A nanobody against a T9SS type A sorting domain-containing protein

We began with a nanobody that had no settled way of sitting on its target: the modelling could not place it with confidence. The target was a T9SS type A sorting domain-containing protein from an Aerophobetes bacterium, possibly just one domain of it. Every structure and binding effect you will meet here was computed, and nothing was measured.

The target sequence: MRADLKVGLPAVAPALESLIVYPNPFKAAAGHSYITFEALTKEVTIRIFTLSGELVRKVELPFQYSWNWDLKNEQGEDVARGIYLYLVTNEAGEMRRGKIAVL

The starting nanobody: QVQLVESGGGVVQAGGSLRLSCAASGSIYSIIFAAWYRQAPGNVRRLVAAIFSSGEIINYEDSVRGRFTISRDNAENTVSLQMNSLKPEDTAIYYCNVDVLLRGTTDSYESWGQGTQVTVSS

Here is the predicted structure of the unmutated complex.
Amino acid sequence: MRADLKVGLPAVAPALESLIVYPNPFKAAAGHSYITFEALTKEVTIRIFTLSGELVRKVELPFQYSWNWDLKNEQGEDVARGIYLYLVTNEAGEMRRGKIAVL
Amino acid sequence: QVQLVESGGGVVQAGGSLRLSCAASGSIYSIIFAAWYRQAPGNVRRLVAAIFSSGEIINYEDSVRGRFTISRDNAENTVSLQMNSLKPEDTAIYYCNVDVLLRGTTDSYESWGQGTQVTVSS
């Protein structure tokens, strides 16, 4: 499928090595509203976990260059302040991960 | 910051089994996340399986589902990959990758193993 081939619009990234996740730290007091996962490939799954391993949020994105996390868990509740881990994978078998501080 | 020791690789006939082990040492409070990757000759490194401190498991490759099992031992700071019903296409260098919580911090640190060769002969 060629849904990403619109004239003048970016397609998905060719690989996850360009993934960036910002802002980090997230600071609601500084006016931040979401954390952006940018330079995604096709067929991406993003998982966000607490440091204890509890799943906070999971999304599947078949063709999307970026995704904004609104700092809510799977139940739609605001997440607590703390350190979170993200895991970004795709069907090509690539993975990128990192940490997010929510202040 | 953290030392990883990988073991359990080697040569095995198709249909056989191997158990890879990755032991983390240093000023480690715990392994909070661990994964095994593999890299076949001429290919990019690919994620095989991951496990969180809670025991949640994520399996990434359909070709290994039901054959490979990731597990962890919190007391030994060890992550293992049990590989059953091995096939020649499983031949690769396998790498352990961990995030660990160090003593005296509230942050985690990433580390990679040196890689262990697995060769499956027909």

Residues are numbered sequentially along each chain, not by an antibody scheme. At each step a script made one or more replacements in the best design so far, which I will call the incumbent, and the variant was compared with it.

The first step put tyrosine in place of Asn97, in the binder's CDR3 loop, and this was predicted to make it bind worse. A small amide had become a large aromatic ring, but neither version had a trustworthy pose, so contacts offered no explanation. Asparagine stayed.

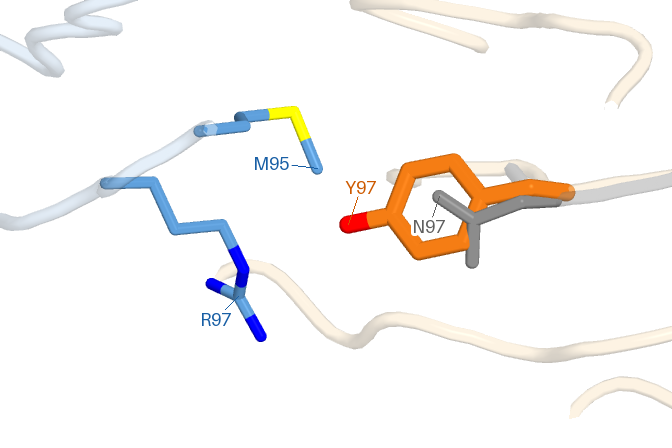
Tyrosine in place of Asn97 near target Met95 and Arg97, the old binder laid onto the new pose, with the old side chain gray, the new one orange and target residues blue. The close-ups each come from a single predicted structure, whose polar contacts are dashed; only those that persist from model to model count as bonds in the text.

Glutamine in place of Glu110, also in CDR3, was expected to leave the binder about as able to bind. The replacement removed a negative charge while keeping the shape. The binder still could not be placed reliably, and the incumbent stood.

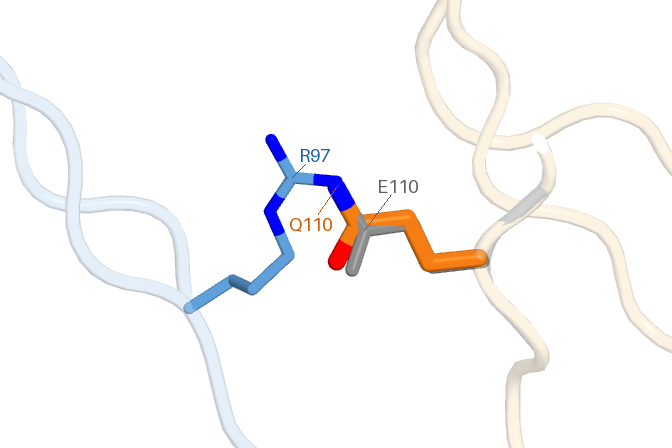
Glutamine in place of Glu110, overlaid near target Arg97.

Once leucine was introduced in place of Phe33, in CDR1, the predicted interaction persisted essentially unaltered. Trading the ring for a smaller, branched hydrocarbon left the pose as uncertain as before, and the replacement was set aside.

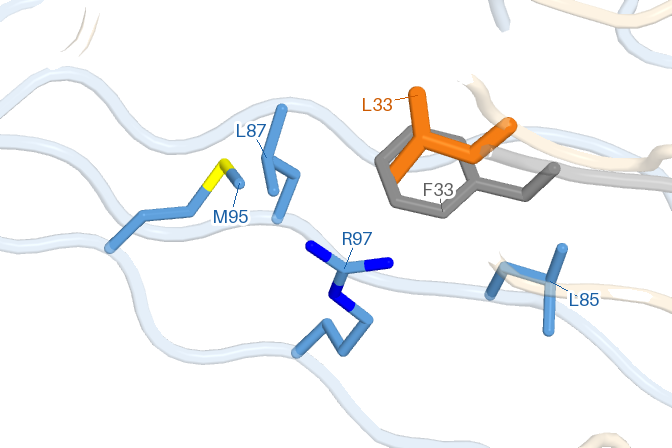
Leucine in place of Phe33, with target Leu85, Leu87, Met95 and Arg97.

With tryptophan in place of Ile58 in CDR2 and glutamine in place of Ser108 in CDR3, computed binding came out weaker than for the incumbent. Both side chains grew, but there was no dependable pose to interpret and no way to divide the blame. Neither was kept.

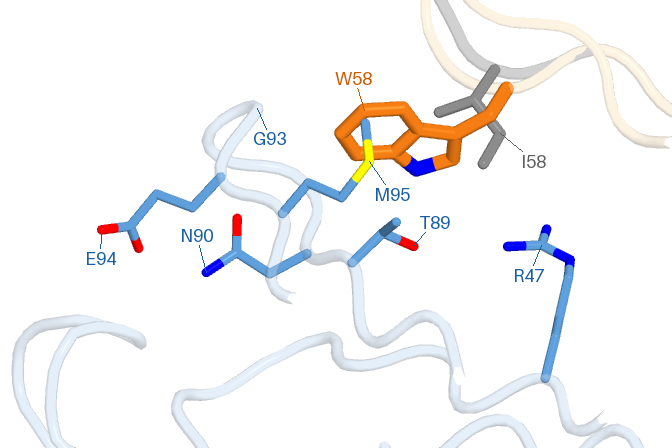
Tryptophan in place of Ile58, overlaid near target Arg47, Thr89 and Met95.

The next step paired leucine in place of Phe33 with tryptophan in place of Asp99, in CDR3, and was predicted to make the nanobody bind better. A credible pose appeared. The binder's Leu33 lay against the target's Leu87 and Met95, while its Trp99 rested on the target's Leu85 and Arg97, all on strands.

Leucine suits such greasy neighbours, and a tryptophan ring can cover both a leucine and the long stem of an arginine. Since Leu33 alone had made no difference, the tryptophan was probably essential to the gain, though it was never tried without the leucine. This variant became the incumbent.

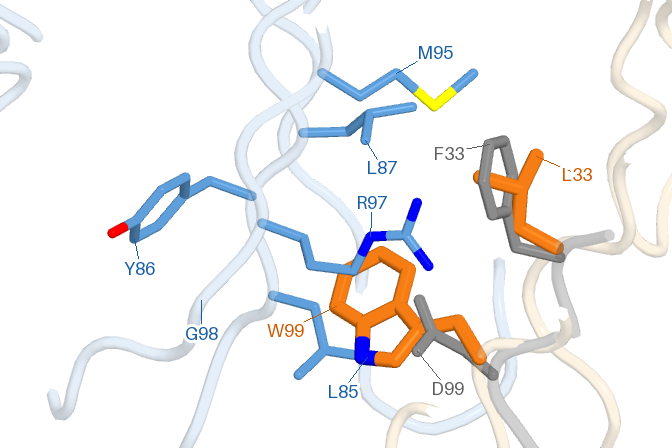
Leucine in place of Phe33 and tryptophan in place of Asp99, overlaid near target Leu85, Leu87, Met95 and Arg97.

Tyrosine in place of Leu101, in CDR3, was expected to leave binding much as it was. Either side chain leaned on the target's Leu51, in a loop. The binder's Tyr29 and Ser30 picked up contacts with that loop, including a hydrogen bond from Ser30 to its backbone, while the binder's Thr106 lost touch with it. The changes may have cancelled out, and leucine stayed.

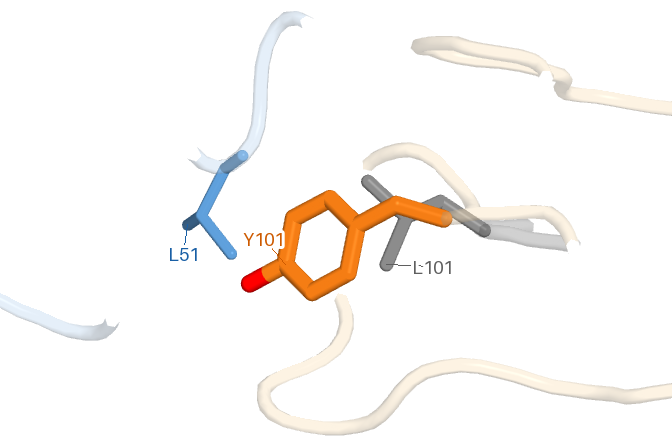
Tyrosine in place of Leu101, with target Leu51.

Once tyrosine went in place of Phe52 in CDR2, and glycine in place of Thr106 in CDR3, the predicted interaction weakened. Phe52 had nestled against the target's Arg47, Phe49 and Leu87, and Thr106 against its Leu51; now the pose was in doubt. A hydroxyl in a largely oily patch could have been costly, as could a floppier CDR3. The pair was dropped.

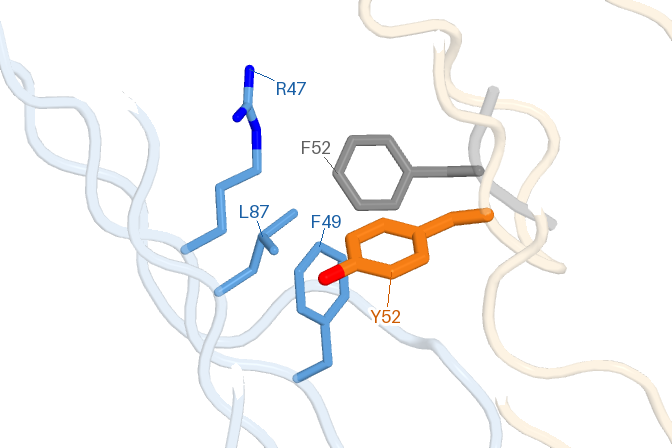
Tyrosine in place of Phe52, with target Arg47, Phe49 and Leu87.

With leucine in place of Ser108, computed binding came out far weaker than for the incumbent. The binder's serine had only grazed the target's Leu85. You might expect a leucine to build on that contact, yet the binder no longer docked convincingly. Perhaps there was too little room, and serine was retained.

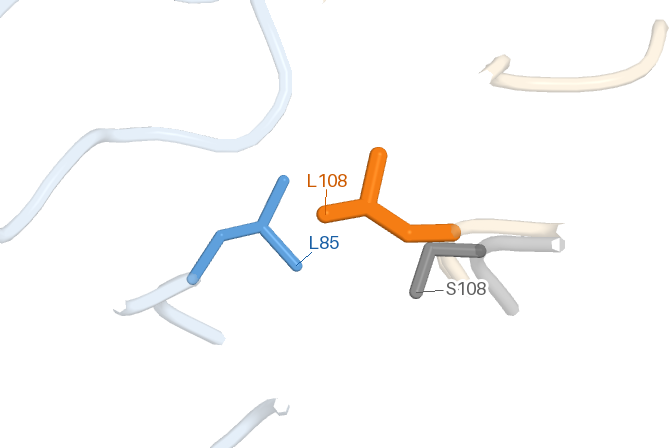
Leucine in place of Ser108, laid onto the earlier pose beside target Leu85.

Serine in place of Asn59, in CDR2, was predicted to make the nanobody bind no differently. The asparagine had just brushed the target's Thr89, and the shorter serine made no lasting contact. So faint a touch apparently counted for little, and the incumbent remained.

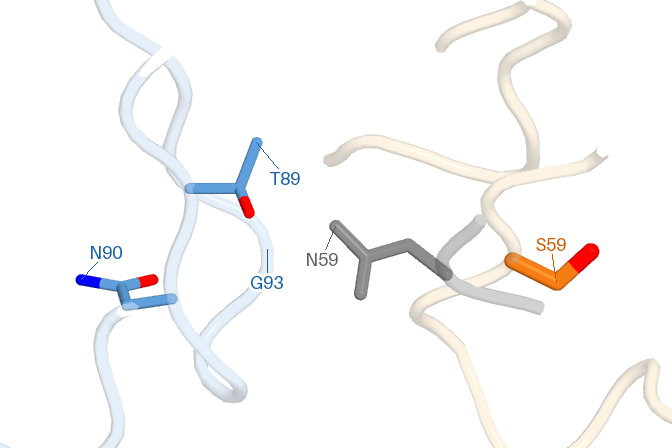
Serine in place of Asn59, with target Thr89, Asn90 and Gly93.

Lysine in place of Trp99, together with phenylalanine in place of Ser108, was expected to leave the binder far less able to bind. No reliable pose survived. The ring that had covered the target's Leu85 and Arg97 gave way to a positive charge, a poor match for arginine, and binder position 108 again became bulky. Either could have done the damage, and both were discarded.

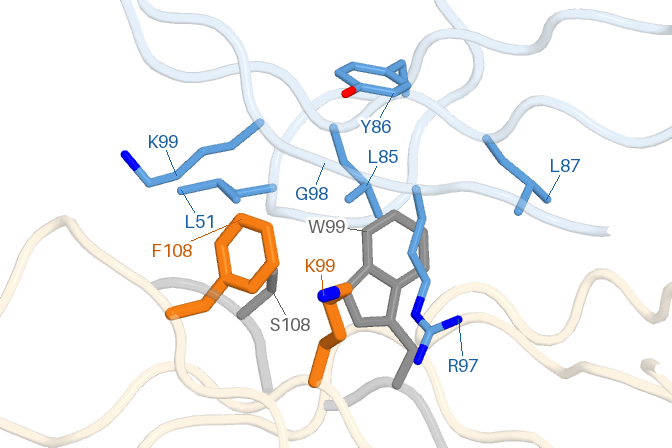
Lysine in place of Trp99 and phenylalanine in place of Ser108, with target residues including Leu85, Arg97 and Lys99.

Once aspartate was put in place of Glu56 in CDR2, and serine in place of Asp107 in CDR3, the modelled interaction weakened. Glu56 had formed salt bridges with the target's Arg47 and Lys58, and Asp107 had paired with its Lys99. One acid was shortened, the other removed, and the pose became uncertain. Lost charge pairing was a plausible cause, though I could not say at which site. The incumbent held.

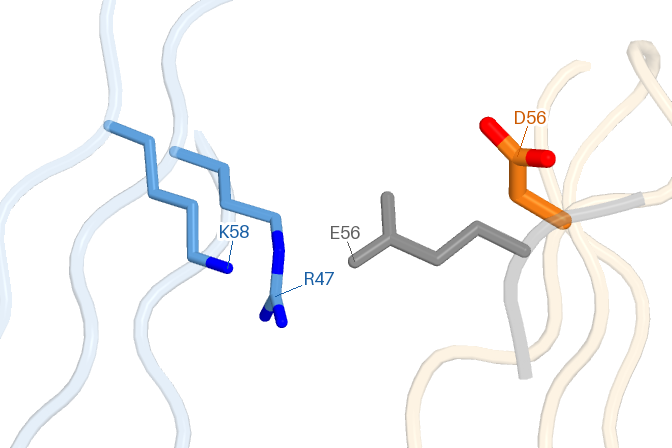
Aspartate in place of Glu56, with target Arg47 and Lys58.

With methionine in place of Leu33, predicted binding came out about equal to the incumbent's. Methionine kept the contact with the target's Met95 but gave up its Leu87, while the binder's Trp99 reached the target's Phe49 and Ser108 settled against the target's Leu85. Either hydrophobic side chain seemed to serve, and leucine stayed.

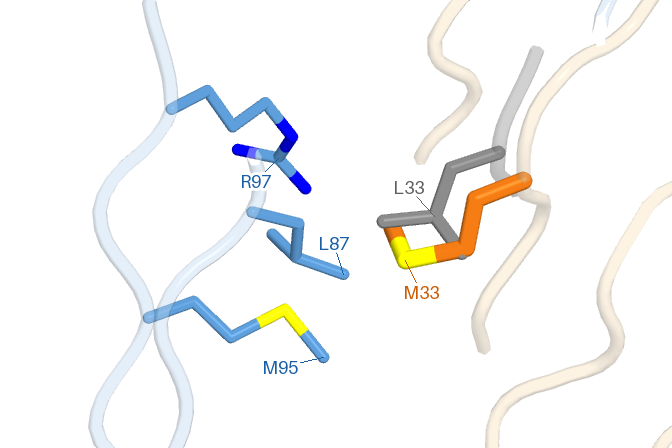
Methionine in place of Leu33, with target Leu87, Met95 and Arg97.

Arginine in place of Glu56 was predicted to make the nanobody bind worse. Where glutamate had paired with the target's Arg47 and Lys58, the charge was now reversed, and the binder could not be placed with any certainty. Repulsion was the natural inference, and the replacement was rejected.

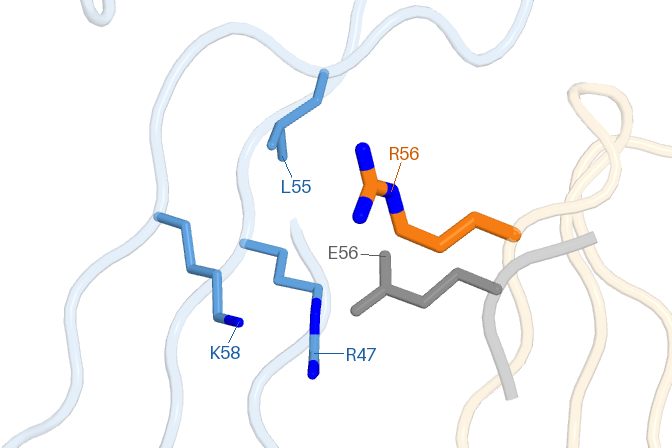
Arginine in place of Glu56, with target Arg47, Leu55 and Lys58.

Tyrosine in place of Glu56 was expected to leave the binder better able to bind. The salt bridges went, and the ring lay instead against the target's Arg47, Phe49 and Leu55. That suggested the site rewarded aromatic packing more than charge pairing.

The pose shifted too. In the binder's framework, Arg46 hydrogen-bonded to the backbone of the target's Glu91, and Leu47 bonded backbone to backbone with the target's Gly93. The binder's Ser54 found the backbone of the target's Gly53. In exchange, the binder's Ile32, Phe52 and Thr106 came away from the target's Leu85, Arg47 and Leu51, respectively. This variant took over as the incumbent.

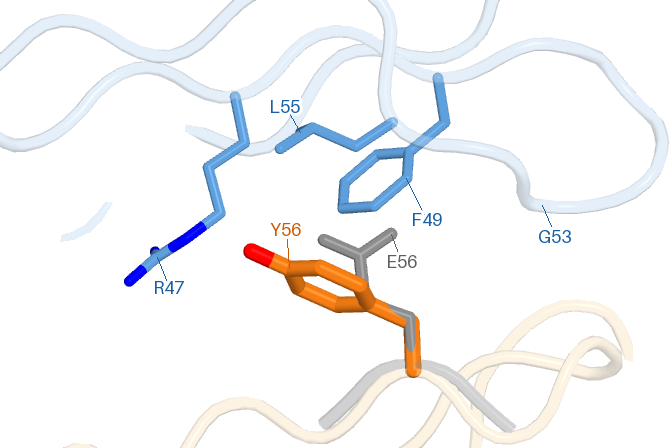
Tyrosine in place of Glu56, overlaid near target Arg47, Phe49, Gly53 and Leu55.

Once methionine was introduced in place of Phe52, the predicted interaction strengthened greatly. The phenylalanine had touched the target's Phe49 and Leu87. Methionine kept only Phe49, but the binder's neighbouring Ser53 gained a hydrogen bond to the backbone of the target's Ser52. A slimmer, more flexible side chain may have let CDR2 settle against that loop, although the contacts hardly accounted for so large a gain. This became the incumbent.

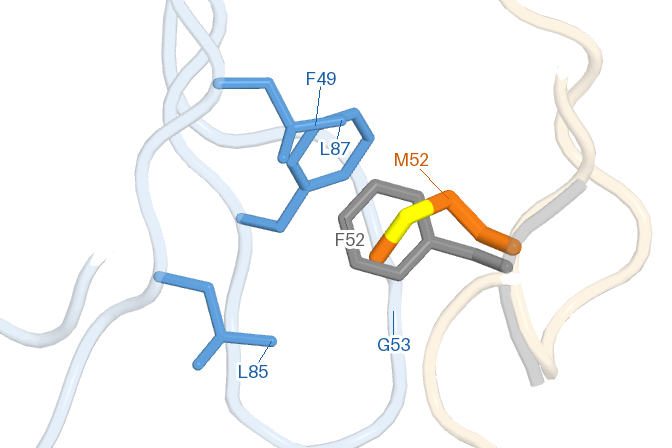
Methionine in place of Phe52, with target Phe49, Gly53, Leu85 and Leu87.

With histidine in place of Ser54, in CDR2, computed binding came out far weaker than for the incumbent. Serine had sat against the target's Gly53 and hydrogen-bonded to its backbone. Histidine made the same kinds of contact with the target's Ser52 instead. Its ring was probably too large for the close approach that a glycine allows, so serine stayed.

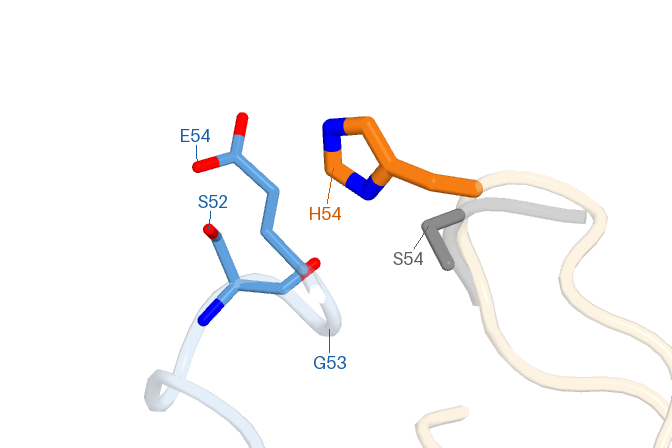
Histidine in place of Ser54, with target Ser52, Gly53 and Glu54.

Serine in place of Tyr29, in CDR1, was predicted to make the nanobody bind no differently. Neither residue held any steady contact with the target. Elsewhere, the binder's Tyr60 gained hydrogen bonds to the backbone of the target's Asn90 and Glu91 and leaned on the latter, without evident benefit. The incumbent was unchanged.

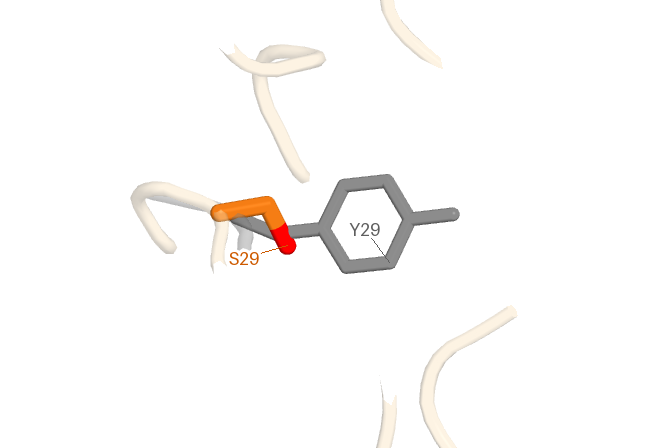
Serine in place of Tyr29, with no target residue close enough to draw.

Serine in place of Tyr29, combined with isoleucine in place of Thr106, was expected to leave the binder just as able to bind. Binder position 29 still lay clear of the target. Both threonine and isoleucine hydrogen-bonded to the target's Lys99 through their own backbone, which probably explained why the side chain mattered so little. Neither replacement was adopted.

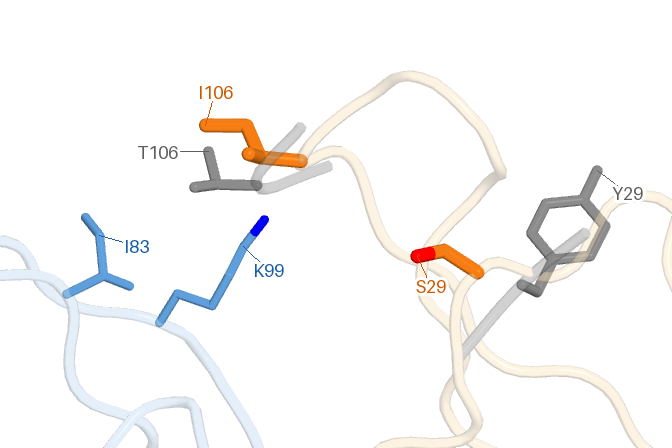
Isoleucine in place of Thr106 and serine in place of Tyr29, with target Ile83 and Lys99.

Once aspartate went in place of Tyr56, the modelled interaction weakened sharply. The ring's packing against the target's Arg47, Phe49 and Leu55 vanished, and the short acid found no steady partner despite the positive charges nearby. The binder's Arg46 and Leu47 also lost their hydrogen bonds to the target's Glu91 and Gly93, suggesting that the tyrosine had supported the wider pose. It was kept.

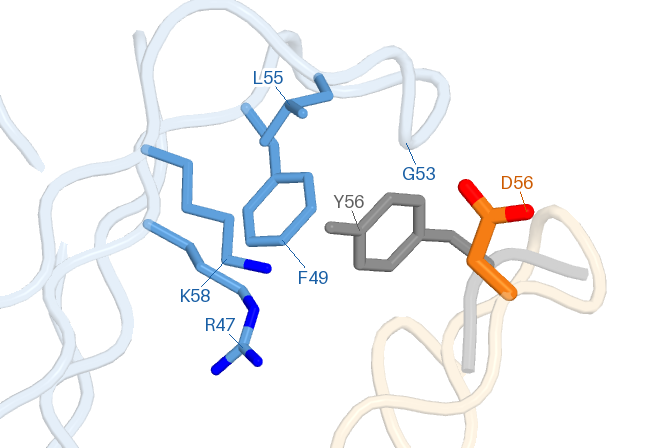
Aspartate in place of Tyr56, with target Arg47, Phe49, Leu55 and Lys58.

The best design overall carried leucine in place of Phe33, methionine in place of Phe52, tyrosine in place of Glu56 and tryptophan in place of Asp99. It was predicted to bind far better than the starting nanobody, and its interface was modelled with confidence.

The final sequence: QVQLVESGGGVVQAGGSLRLSCAASGSIYSIILAAWYRQAPGNVRRLVAAIMSSGYIINYEDSVRGRFTISRDNAENTVSLQMNSLKPEDTAIYYCNVWVLLRGTTDSYESWGQGTQVTVSS

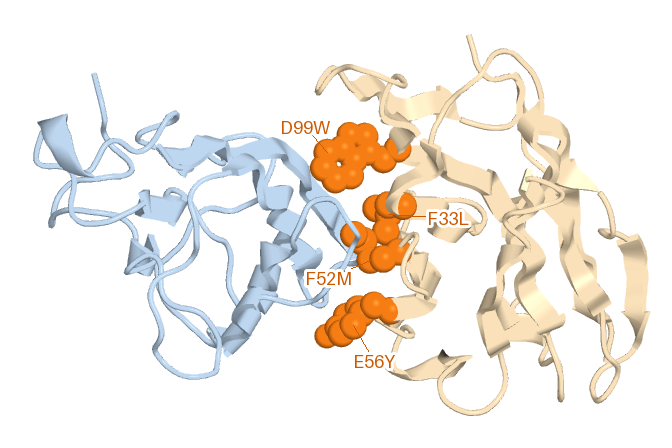
The whole final complex, with the target pale blue, the binder pale orange and the side chains that differ from the start as orange spheres.

So what did this target want? The predictions favored hydrophobic cover for its strands: tryptophan at binder position 99 over the target's Leu85 and Arg97, and leucine or methionine at 33 against its Met95. In CDR2 they favored flexible methionine at 52 against the target's Phe49, tyrosine at 56 across its Arg47, Phe49 and Leu55, and a small serine at 54 beside its Gly53.

Polar contacts completed the modelled interface, though most were not tested individually in this pose. The binder's Tyr37 and Asn97 hydrogen-bonded to the target's Arg97, with which the binder's Glu110 formed a salt bridge. The binder's Ser108 bonded to the target's Lys99, while its Arg46 and Leu47 held the backbone from the target's Glu91 to Gly93.

The predictions argued against bulk at binder positions 54 and 108, and against arginine or aspartate at 56, while positions 29 and 106 seemed tolerant. Above all, they favored hydrophobic side chains that fit the target's strands, with small polar ones where the binder drew close to its loop backbone.